The binder covered a mostly helical surface of the target, S1/P1 nuclease from uncultured Duncaniella sp., whose sequence may be one domain of the full protein. Nucleases of this family are zinc-dependent enzymes that cut single-stranded nucleic acids.

Target sequence: DAITALRYSIGILSDQSKNQEEKSLALKMLCHILADIHQPLHMGHATDYGGNTVKLKYFGRDTNLHSIWDNALTESAHKWSYTEWQQQIDRTTPVGEKIIISGNIDDWATQSVKLAEEVYNFFPSGKHVSYNDVAHWTPVIEEQLLKGGLRLAHVLNTLFDPSYNGGGTVTSPAQF

Starting binder, a 72-residue minibinder: MKKTYVAVDKYGNLQRDEDGDEIILDSIKEYIDYVYDVVGIEDDDIVSIIDENDEAIRMTFAQLKEKEKEEQ

Here is the predicted structure of the unmutated complex.
Amino acid sequence: DAITALRYSIGILSDQSKNQEEKSLALKMLCHILADIHQPLHMGHATDYGGNTVKLKYFGRDTNLHSIWDNALTESAHKWSYTEWQQQIDRTTPVGEKIIISGNIDDWATQSVKLAEEVYNFFPSGKHVSYNDVAHWTPVIEEQLLKGGLRLAHVLNTLFDPSYNGGGTVTSPAQF
Amino acid sequence: MKKTYVAVDKYGNLQRDEDGDEIILDSIKEYIDYVYDVVGIEDDDIVSIIDENDEAIRMTFAQLKEKEKEEQ
């Protein structure tokens, strides 16, 4: 699963016996999978393939719950310029950042599972997604992107910067 | 250093005011009241505070409430 794959990737990146090709692949896997767990439907129910079978109407188009969350996150990432990312980081205080980066991978995944439950409850099959629905969830999506970015930086700094102390609860690669 | 109480929801998202600024409470009592009444944090939910050493501490909301009783 995603947690096992994340820990495996971190293990490879912290292993001096691994070559550059192995570490490069592990880094790509780390970045990809860590981002994936911050899309809550990637932590959703297996029985509906993370919401892929939950059919919705999205402004006149037939779609599904998994796809609208994937697309919304992707669109937000494409829209956020360097300046917009800087603005989001600037609105996050050092104490807020310490809270966000605290916990391990299980803790982060648990948060996404809890969010997925709320998302499922909000989007029953057949729902016609309104502008109010989008407005409600857009700040949540933005916080998920912010958390993913800050947590990835925290993991990378923990792996590769021996002087790094972010003030969170995990201080070595093995503790993730 | 003074403990800092940053409000987060049960999904780990920072609570923010109308201006987009983080909600930070000055006392454990204000924090408990806010996260219970406004955010809806329950006993099993994990909360975090920043301790006197500027480091994050994680515990259940139930545990935080017990620490408040001890520190009164």
């Amino acid at each position: 699963d995603a947690i096992t794959a994340l820990r495996y990737s971190i293990g490879i990146l912290s292993d001096q016996s691994k070559n550059q090709e192995e570490k490069s692949l592990a880094l790509k896997m780390l970045c990809h999978i860590l981002a994936d767990i911050h899309q809550p439907l990637h932590m959703g129910h297996a029985t509906d393939y993370g919401g892929n079978t939950v059919k919705l109407k999205y402004f006149g188009r037939d779609t599904n719950l998994h796809s609208i969350w994937d697309n919304a996150l992707t669109e937000s990432a494409h829209k956020w310029s360097y300046t917009e990312w800087q603005q989001q980081i600037d609105r996050t205080t050092p104490v807020g950042e310490k809270i966000i980066i605290s916990g391990n991978i299980d803790d982060w995944a648990t948060q996404s599972v809890k969010l997925a439950e709320e998302v499922y409850n909000f989007f029953p099959s057949g729902k016609h997604v309104s502008y109010n629905d989008v407005a409600h969830w857009t700040p949540v999506i933005e916080e998920q992107l912010l958390k993913g970015g800050l947590r990835l930086a925290h993991v990378l700094n923990t792996l590769f910067d021996p002087s790094y102390n972010g003030g969170g609860t995990v201080t070595s690669p093995a503790q993730f | 250093m003074k403990k800092t109480y940053v409000a987060v929801d049960k999904y780990g998202n920072l609570q923010r005011d109308e201006d987009g600024d983080e909600i930070i409470l000055d006392s454990i009592k204000e924090y408990i009241d806010y996260v219970y009444d406004v955010v809806g944090i329950e006993d099993d939910d994990i909360v975090s505070i920043i301790d006197e050493n500027d480091e994050a501490i994680r515990m259940t909301f139930a545990q935080l409430k017990e620490k408040e009783k001890e520190e009164q």

The target's surface combined a greasy patch (V95, I99, I100 and L115) with charged residues on several sides: R91, K98, D107, K114, E118, E143 and K147. The binder's N-terminal loop, from T4 to E22, ran across much of it. Two strands completed the contact, with S48 and I50 on the first and D54 and R58 on the second. R16 formed a salt bridge with target E143, as did D45 with K114, D54 with K98 and R58 with D107.

Structures and outcomes alike were computed, not measured: each effect reported here rests on how a structure prediction model scored the interface. In what follows, "the reference" is the best design so far.

## K10R with Y11F

When K10R and Y11F were applied together, contact with the target was predicted to persist essentially unchanged, and the reference was kept. Both residues lie in the binder's N-terminal loop. K10 had only grazed target Q111 and K114, whereas R10 formed a salt bridge with E118. F11 kept Y11's packing on K114, L115 and E118, and its backbone hydrogen bond to K147. The ring's hydroxyl therefore seemed to matter little here, though the pairing prevents a firm reading.

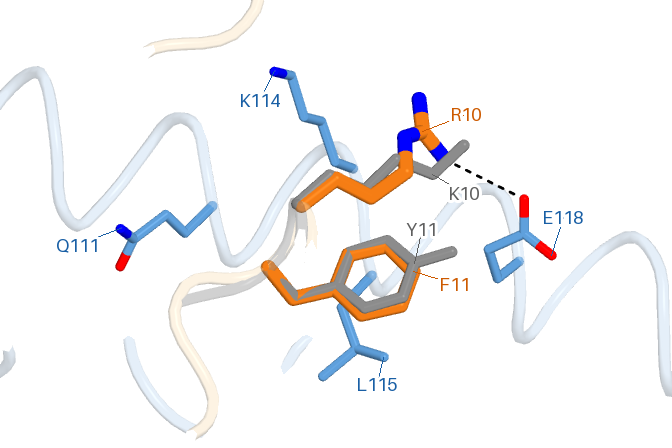
Close-up of Y11F and K10R near target residues Q111, K114, L115 and E118, with the old side chains in gray, the new ones in orange and the target in blue. In every panel, a dashed line is a polar contact in that particular model; the description keeps to bonds found in a majority of the models.

## G20Y with A56L

The predicted affinity of the G20Y and A56L variant, set against the reference, came out behind, so the reference stood. G20, in the loop, had given a backbone hydrogen bond to target R91; Y20 packed on R91 instead. On the second strand, A56 had made only light contacts, and the larger L56 gained little. I50 also lost its packing on K98 and I99. The added bulk may have disturbed a close fit, but the two edits cannot be separated.

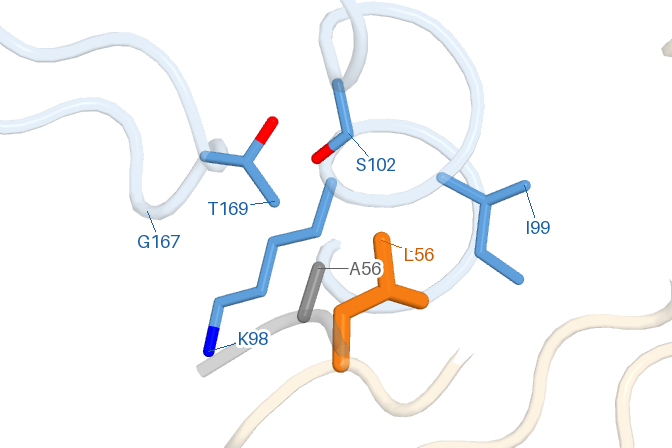
Close-up of A56L near target residues K98, I99, S102, G167 and T169.

## V6T with L14Q

After V6T and L14Q, the binder was predicted to bind much more loosely, and the reference was retained. T6 still packed on target V95 and I99. Q14 kept contact with I100 but lost G96, which L14 had also covered. Elsewhere, T4 no longer packed on V95, and R16 lost its hydrogen bond to T92. Both edits put polar side chains against a greasy patch, a plausible reason for the decline.

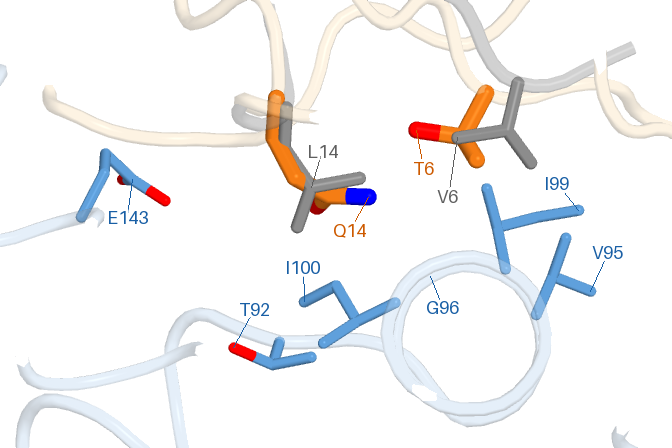
Close-up of L14Q and V6T near target residues T92, V95, G96, I99, I100 and E143.

## Y11R with R16Q

With Y11R and R16Q in place, binding to the target dropped sharply, per the model, and the reference was unchanged. Y11 had packed on target K114, L115 and E118. R16 had reached the backbone of R91, bonded to T92 and formed a salt bridge with E143. The variant was given no dependable placement, so its new contacts cannot be read. Q16 carries no charge to pair with E143, and R11 brought a positive charge close to K114; either could have contributed.

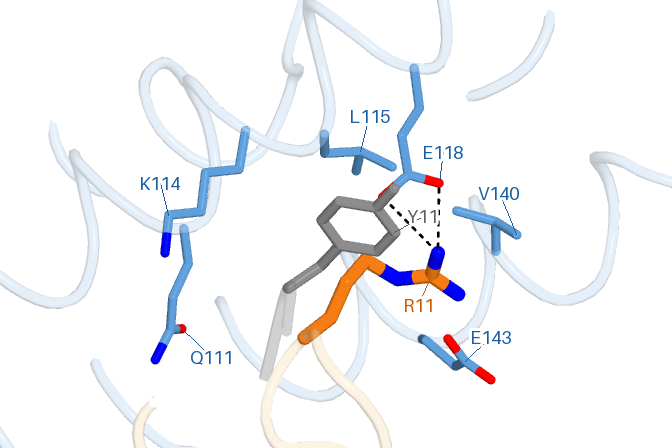
Close-up of Y11R near target residues Q111, K114, L115, E118, V140 and E143.

## L14F with G20M

When L14F and G20M were applied, contact with the target was predicted to weaken greatly, leaving the reference in place. L14 had packed on target G96 and I100, while G20 had offered its backbone to R91. The model could not position this variant with confidence, so neither replacement's contacts are known. Both new side chains are larger than the old ones, and crowding is a possible cause.

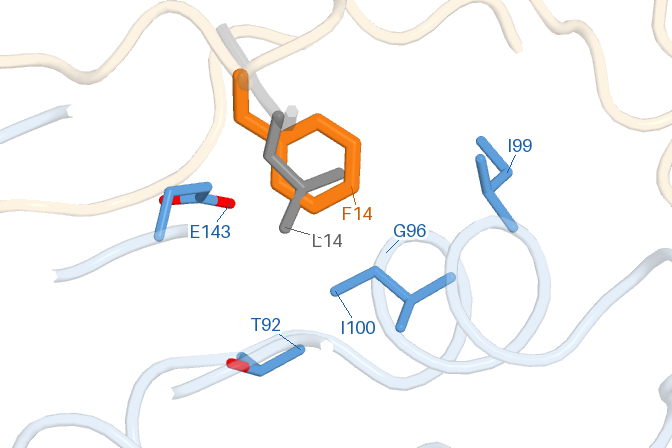
Close-up of L14F near target residues T92, G96, I99, I100 and E143.

## T4V with N13S

The predicted affinity of the T4V and N13S variant, set against the reference, came out ahead, and the variant became the new reference. Both positions belong to the N-terminal loop. S13 preserved what N13 had done, packing on target E143 and hydrogen bonding to K147, with a smaller side chain. V4 touched V95 more lightly than T4 had. The listed contacts therefore do not explain the gain, nor show which edit produced it.

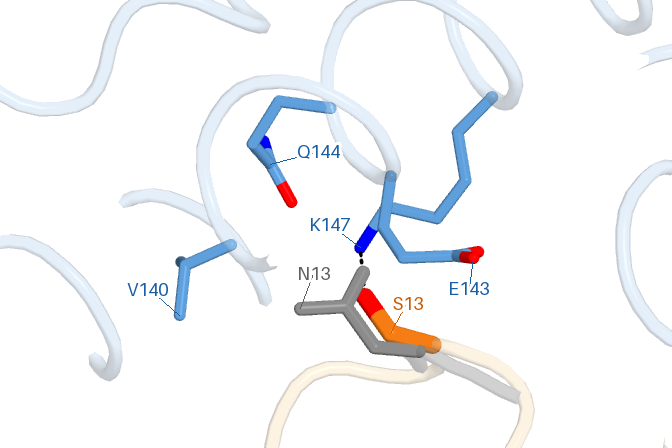
Close-up of N13S near target residues V140, E143, Q144 and K147.

## V6I with V8Q

After V6I and V8Q, the binder was predicted to bind more tightly, and both edits were carried forward. I6 kept V6's packing on target V95 and I99. Q8 packed on I99, which V8 had scarcely met, and nearby L14 gained contact with I99 as well. The larger greasy side chain at position 6 suits this patch, although the share owed to each edit is unknown.

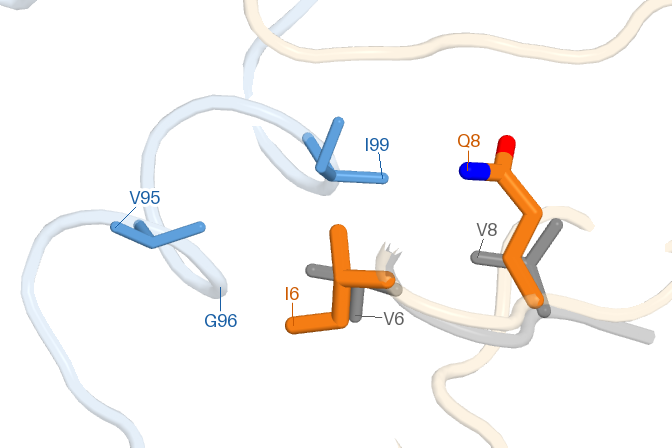
Close-up of V6I and V8Q near target residues V95, G96 and I99.

## I50Y with R58K

With I50Y and R58K in place, binding fell steeply, per the model, and the reference was kept. On the first strand, Y50 held I50's packing on target V95, K98 and I99, and added hydrogen bonds to S102 and the backbone of K98. On the second, K58 only skimmed the surface where R58 had packed, and the salt bridge with D107 was gone. D54 also lost its backbone hydrogen bond to K98. The loss of the D107 salt bridge probably outweighed Y50's new bonds.

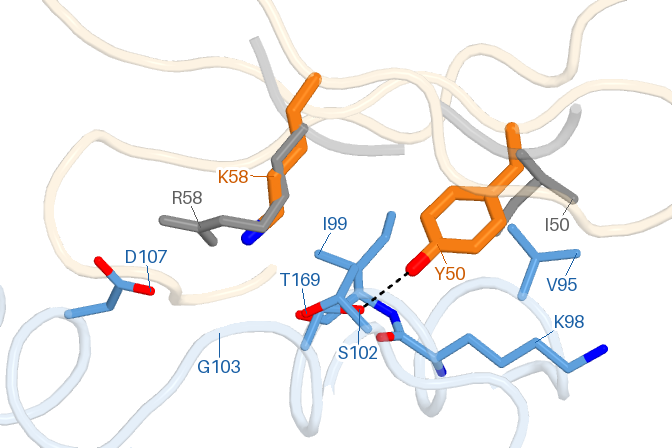
Close-up of I50Y and R58K near target residues V95, K98, I99, S102, G103, D107 and T169.

## Y11F, Y31F and I50V

When Y11F, Y31F and I50V were applied, contact with the target was predicted to strengthen, and the variant became the reference. F11 gave up Y11's hydrogen bond to target E118 but kept its packing and its backbone bond to K147. Residue 31, in the binder's first helix, had no steady target contact before or after. V50 still packed on V95 and K98, though no longer on I99. L14 gained a backbone hydrogen bond to E143, and S48 one to S102. These new bonds may have helped, but no single edit can be credited.

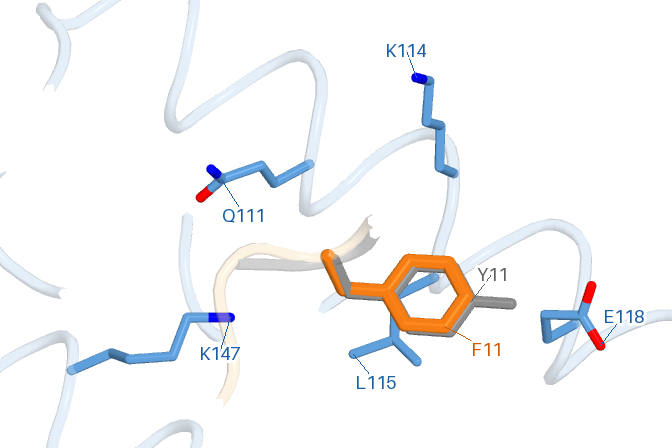
Close-up of Y11F near target residues Q111, K114, L115, E118 and K147.

## Q8A, F11Y and S48A

The predicted affinity of the Q8A, F11Y and S48A variant, set against the reference, came out far behind, so the reference stayed. Y11 recovered the hydrogen bond to target E118 and kept its packing. A8, like Q8 before it, merely brushed I99. A48 lost S48's packing on I99 and its hydrogen bond to S102, and A56 lost a backbone pairing with G167. Alanine cannot make the side-chain hydrogen bond that serine can, which may account for part of the fall.

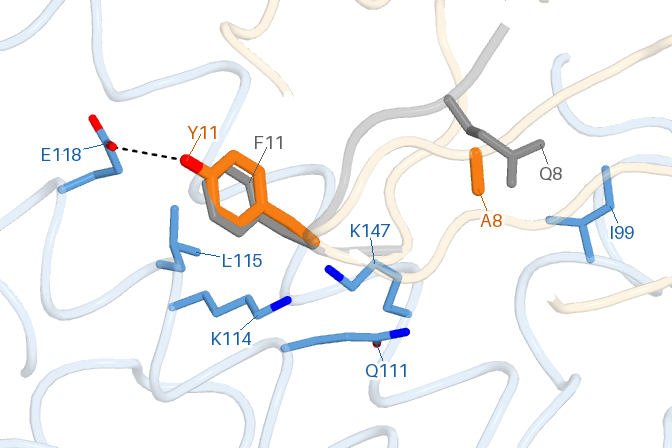
Close-up of F11Y and Q8A near target residues I99, Q111, K114, L115, E118 and K147.

## K10A with G20A

After K10A and G20A, the binder was predicted to bind far more loosely, and the reference stood. K10 had made slight contacts with target Q111, K114 and E118, and G20 had sat lightly against R91. No trustworthy pose emerged for the variant. Such modest earlier contacts do not explain so large a loss.

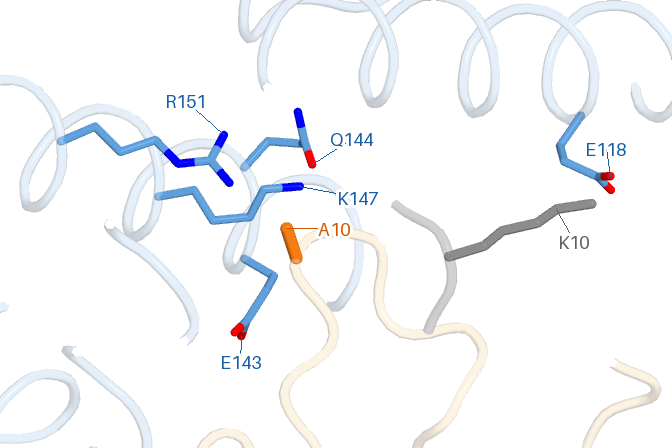
Close-up of K10A, with the variant laid onto the earlier design's pose, near target residues E118, E143, Q144, K147 and R151.

## K10E, D19E and A56Q

With K10E, D19E and A56Q in place, binding declined heavily, per the model, and the reference was retained. E10 no longer reached target E118, a residue of like charge. E19 kept D19's backbone hydrogen bond to R91. Q56 gained bonds to S102 and the backbone of K98, but A56's backbone pairing with G167 was lost, as was S48's bond to S102. The new bonds at position 56 may simply have displaced better ones.

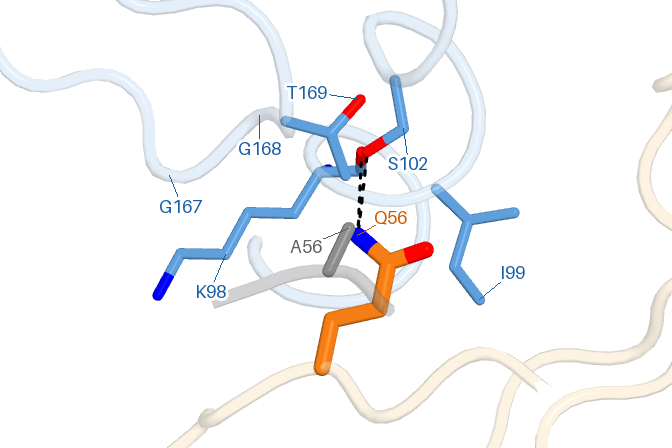
Close-up of A56Q near target residues K98, I99, S102, G167, G168 and T169.

## L14K with D19S

When L14K and D19S were applied, contact with the target was predicted to weaken severely, and the reference did not change. L14 had packed on target G96, I99 and I100, with a backbone hydrogen bond to E143; D19 had made a backbone bond to R91. The variant's placement was too uncertain to interpret. A charged lysine is a poor match for the greasy surface L14 had covered, a likely contributor.

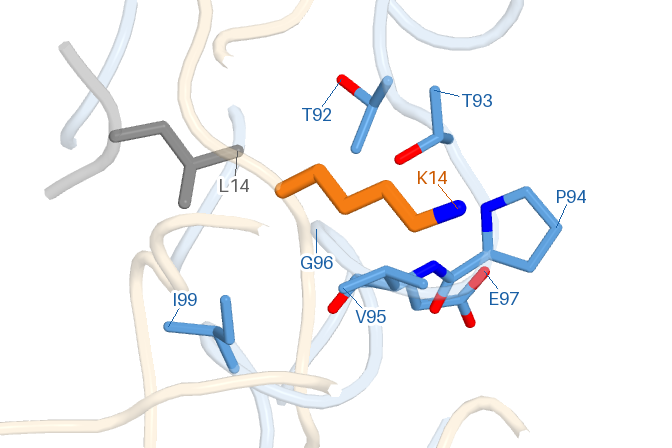
Close-up of L14K, with the variant laid onto the earlier design's pose, near target residues T92, T93, P94, V95, G96, E97 and I99.

## Q8E, E22L and R58L

The predicted affinity of the Q8E, E22L and R58L variant, set against the reference, came out far behind, and the reference was kept. E8 gained a salt bridge with target K147. L22, however, lost E22's hydrogen bonds to T93, and L58 lost the salt bridge with D107 and most of R58's packing. F11 left K114 for H136 and W137. Leucine cannot replace the charge of either residue, which probably cost more than E8 returned.

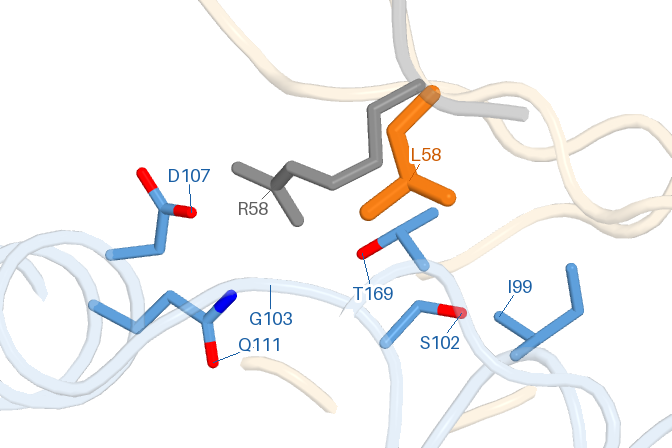
Close-up of R58L near target residues I99, S102, G103, D107, Q111 and T169.

## F11K with S48Y

After F11K and S48Y, the binder was predicted to bind about as before, so the reference was unchanged. K11 kept F11's packing and backbone bond to target K147, and added a salt bridge with E118. Y48 packed on I99, S102 and T169, but S48's hydrogen bond to S102 was lost, and R58 packed less on S102, G103 and D107. Gains and losses may have roughly cancelled.

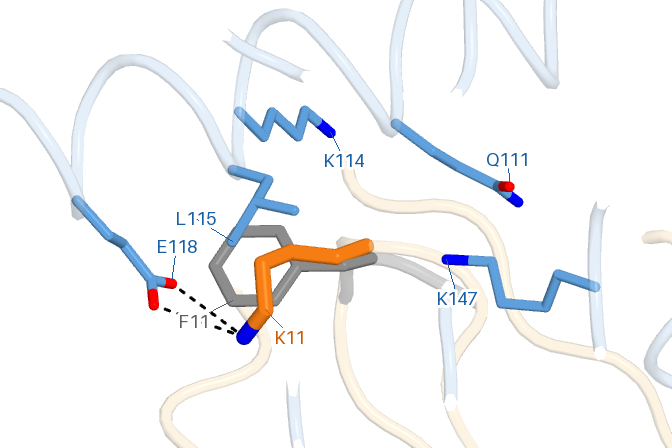
Close-up of F11K near target residues Q111, K114, L115, E118 and K147.

## The resulting design

The best design overall was the variant that introduced Y11F, Y31F and I50V on top of T4V, N13S, V6I and V8Q. It was predicted to bind far better than the starting binder, with a confidently modelled interface.

Final binder: MKKVYIAQDKFGSLQRDEDGDEIILDSIKEFIDYVYDVVGIEDDDIVSIVDENDEAIRMTFAQLKEKEKEEQ

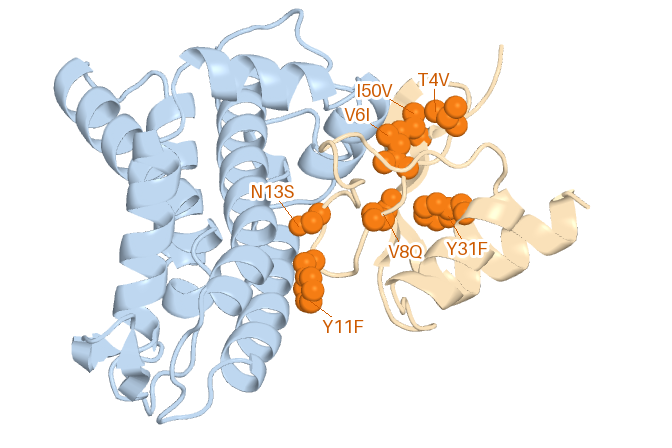
The whole final complex, with the target in pale blue, the binder in pale orange and the side chains that differ from the start shown as orange spheres.

## What this target wants from a binder

The predictions favored a greasy N-terminal loop over target V95, G96, I99 and I100. Position 6 suited isoleucine or valine. Position 14 suited leucine: glutamine, phenylalanine and lysine each appeared in much weaker variants, always beside another edit. Position 50 accepted valine or isoleucine.

Around this patch, charge appeared to matter. R58 was best kept as arginine facing D107, since both lysine and leucine lost the salt bridge in variants that fared far worse. R16, facing E143, and E22, bonded to T93, also looked worth keeping, though each was changed only once and in company.

Position 11 was more tolerant. Phenylalanine, tyrosine and lysine all packed on K114, L115 and E118, while arginine appeared only in a variant that lost its pose alongside R16Q. At position 48, serine or tyrosine seemed safer than alanine.

The predictions advised against replacing G20, or enlarging A56: every variant that did so ranked lower, although none tested either change alone. An acidic residue at position 10, near E118, also looked unwise. Finally, new hydrogen bonds or salt bridges did not guarantee a gain; several variants acquired them while losing established contacts, and were predicted to bind less well.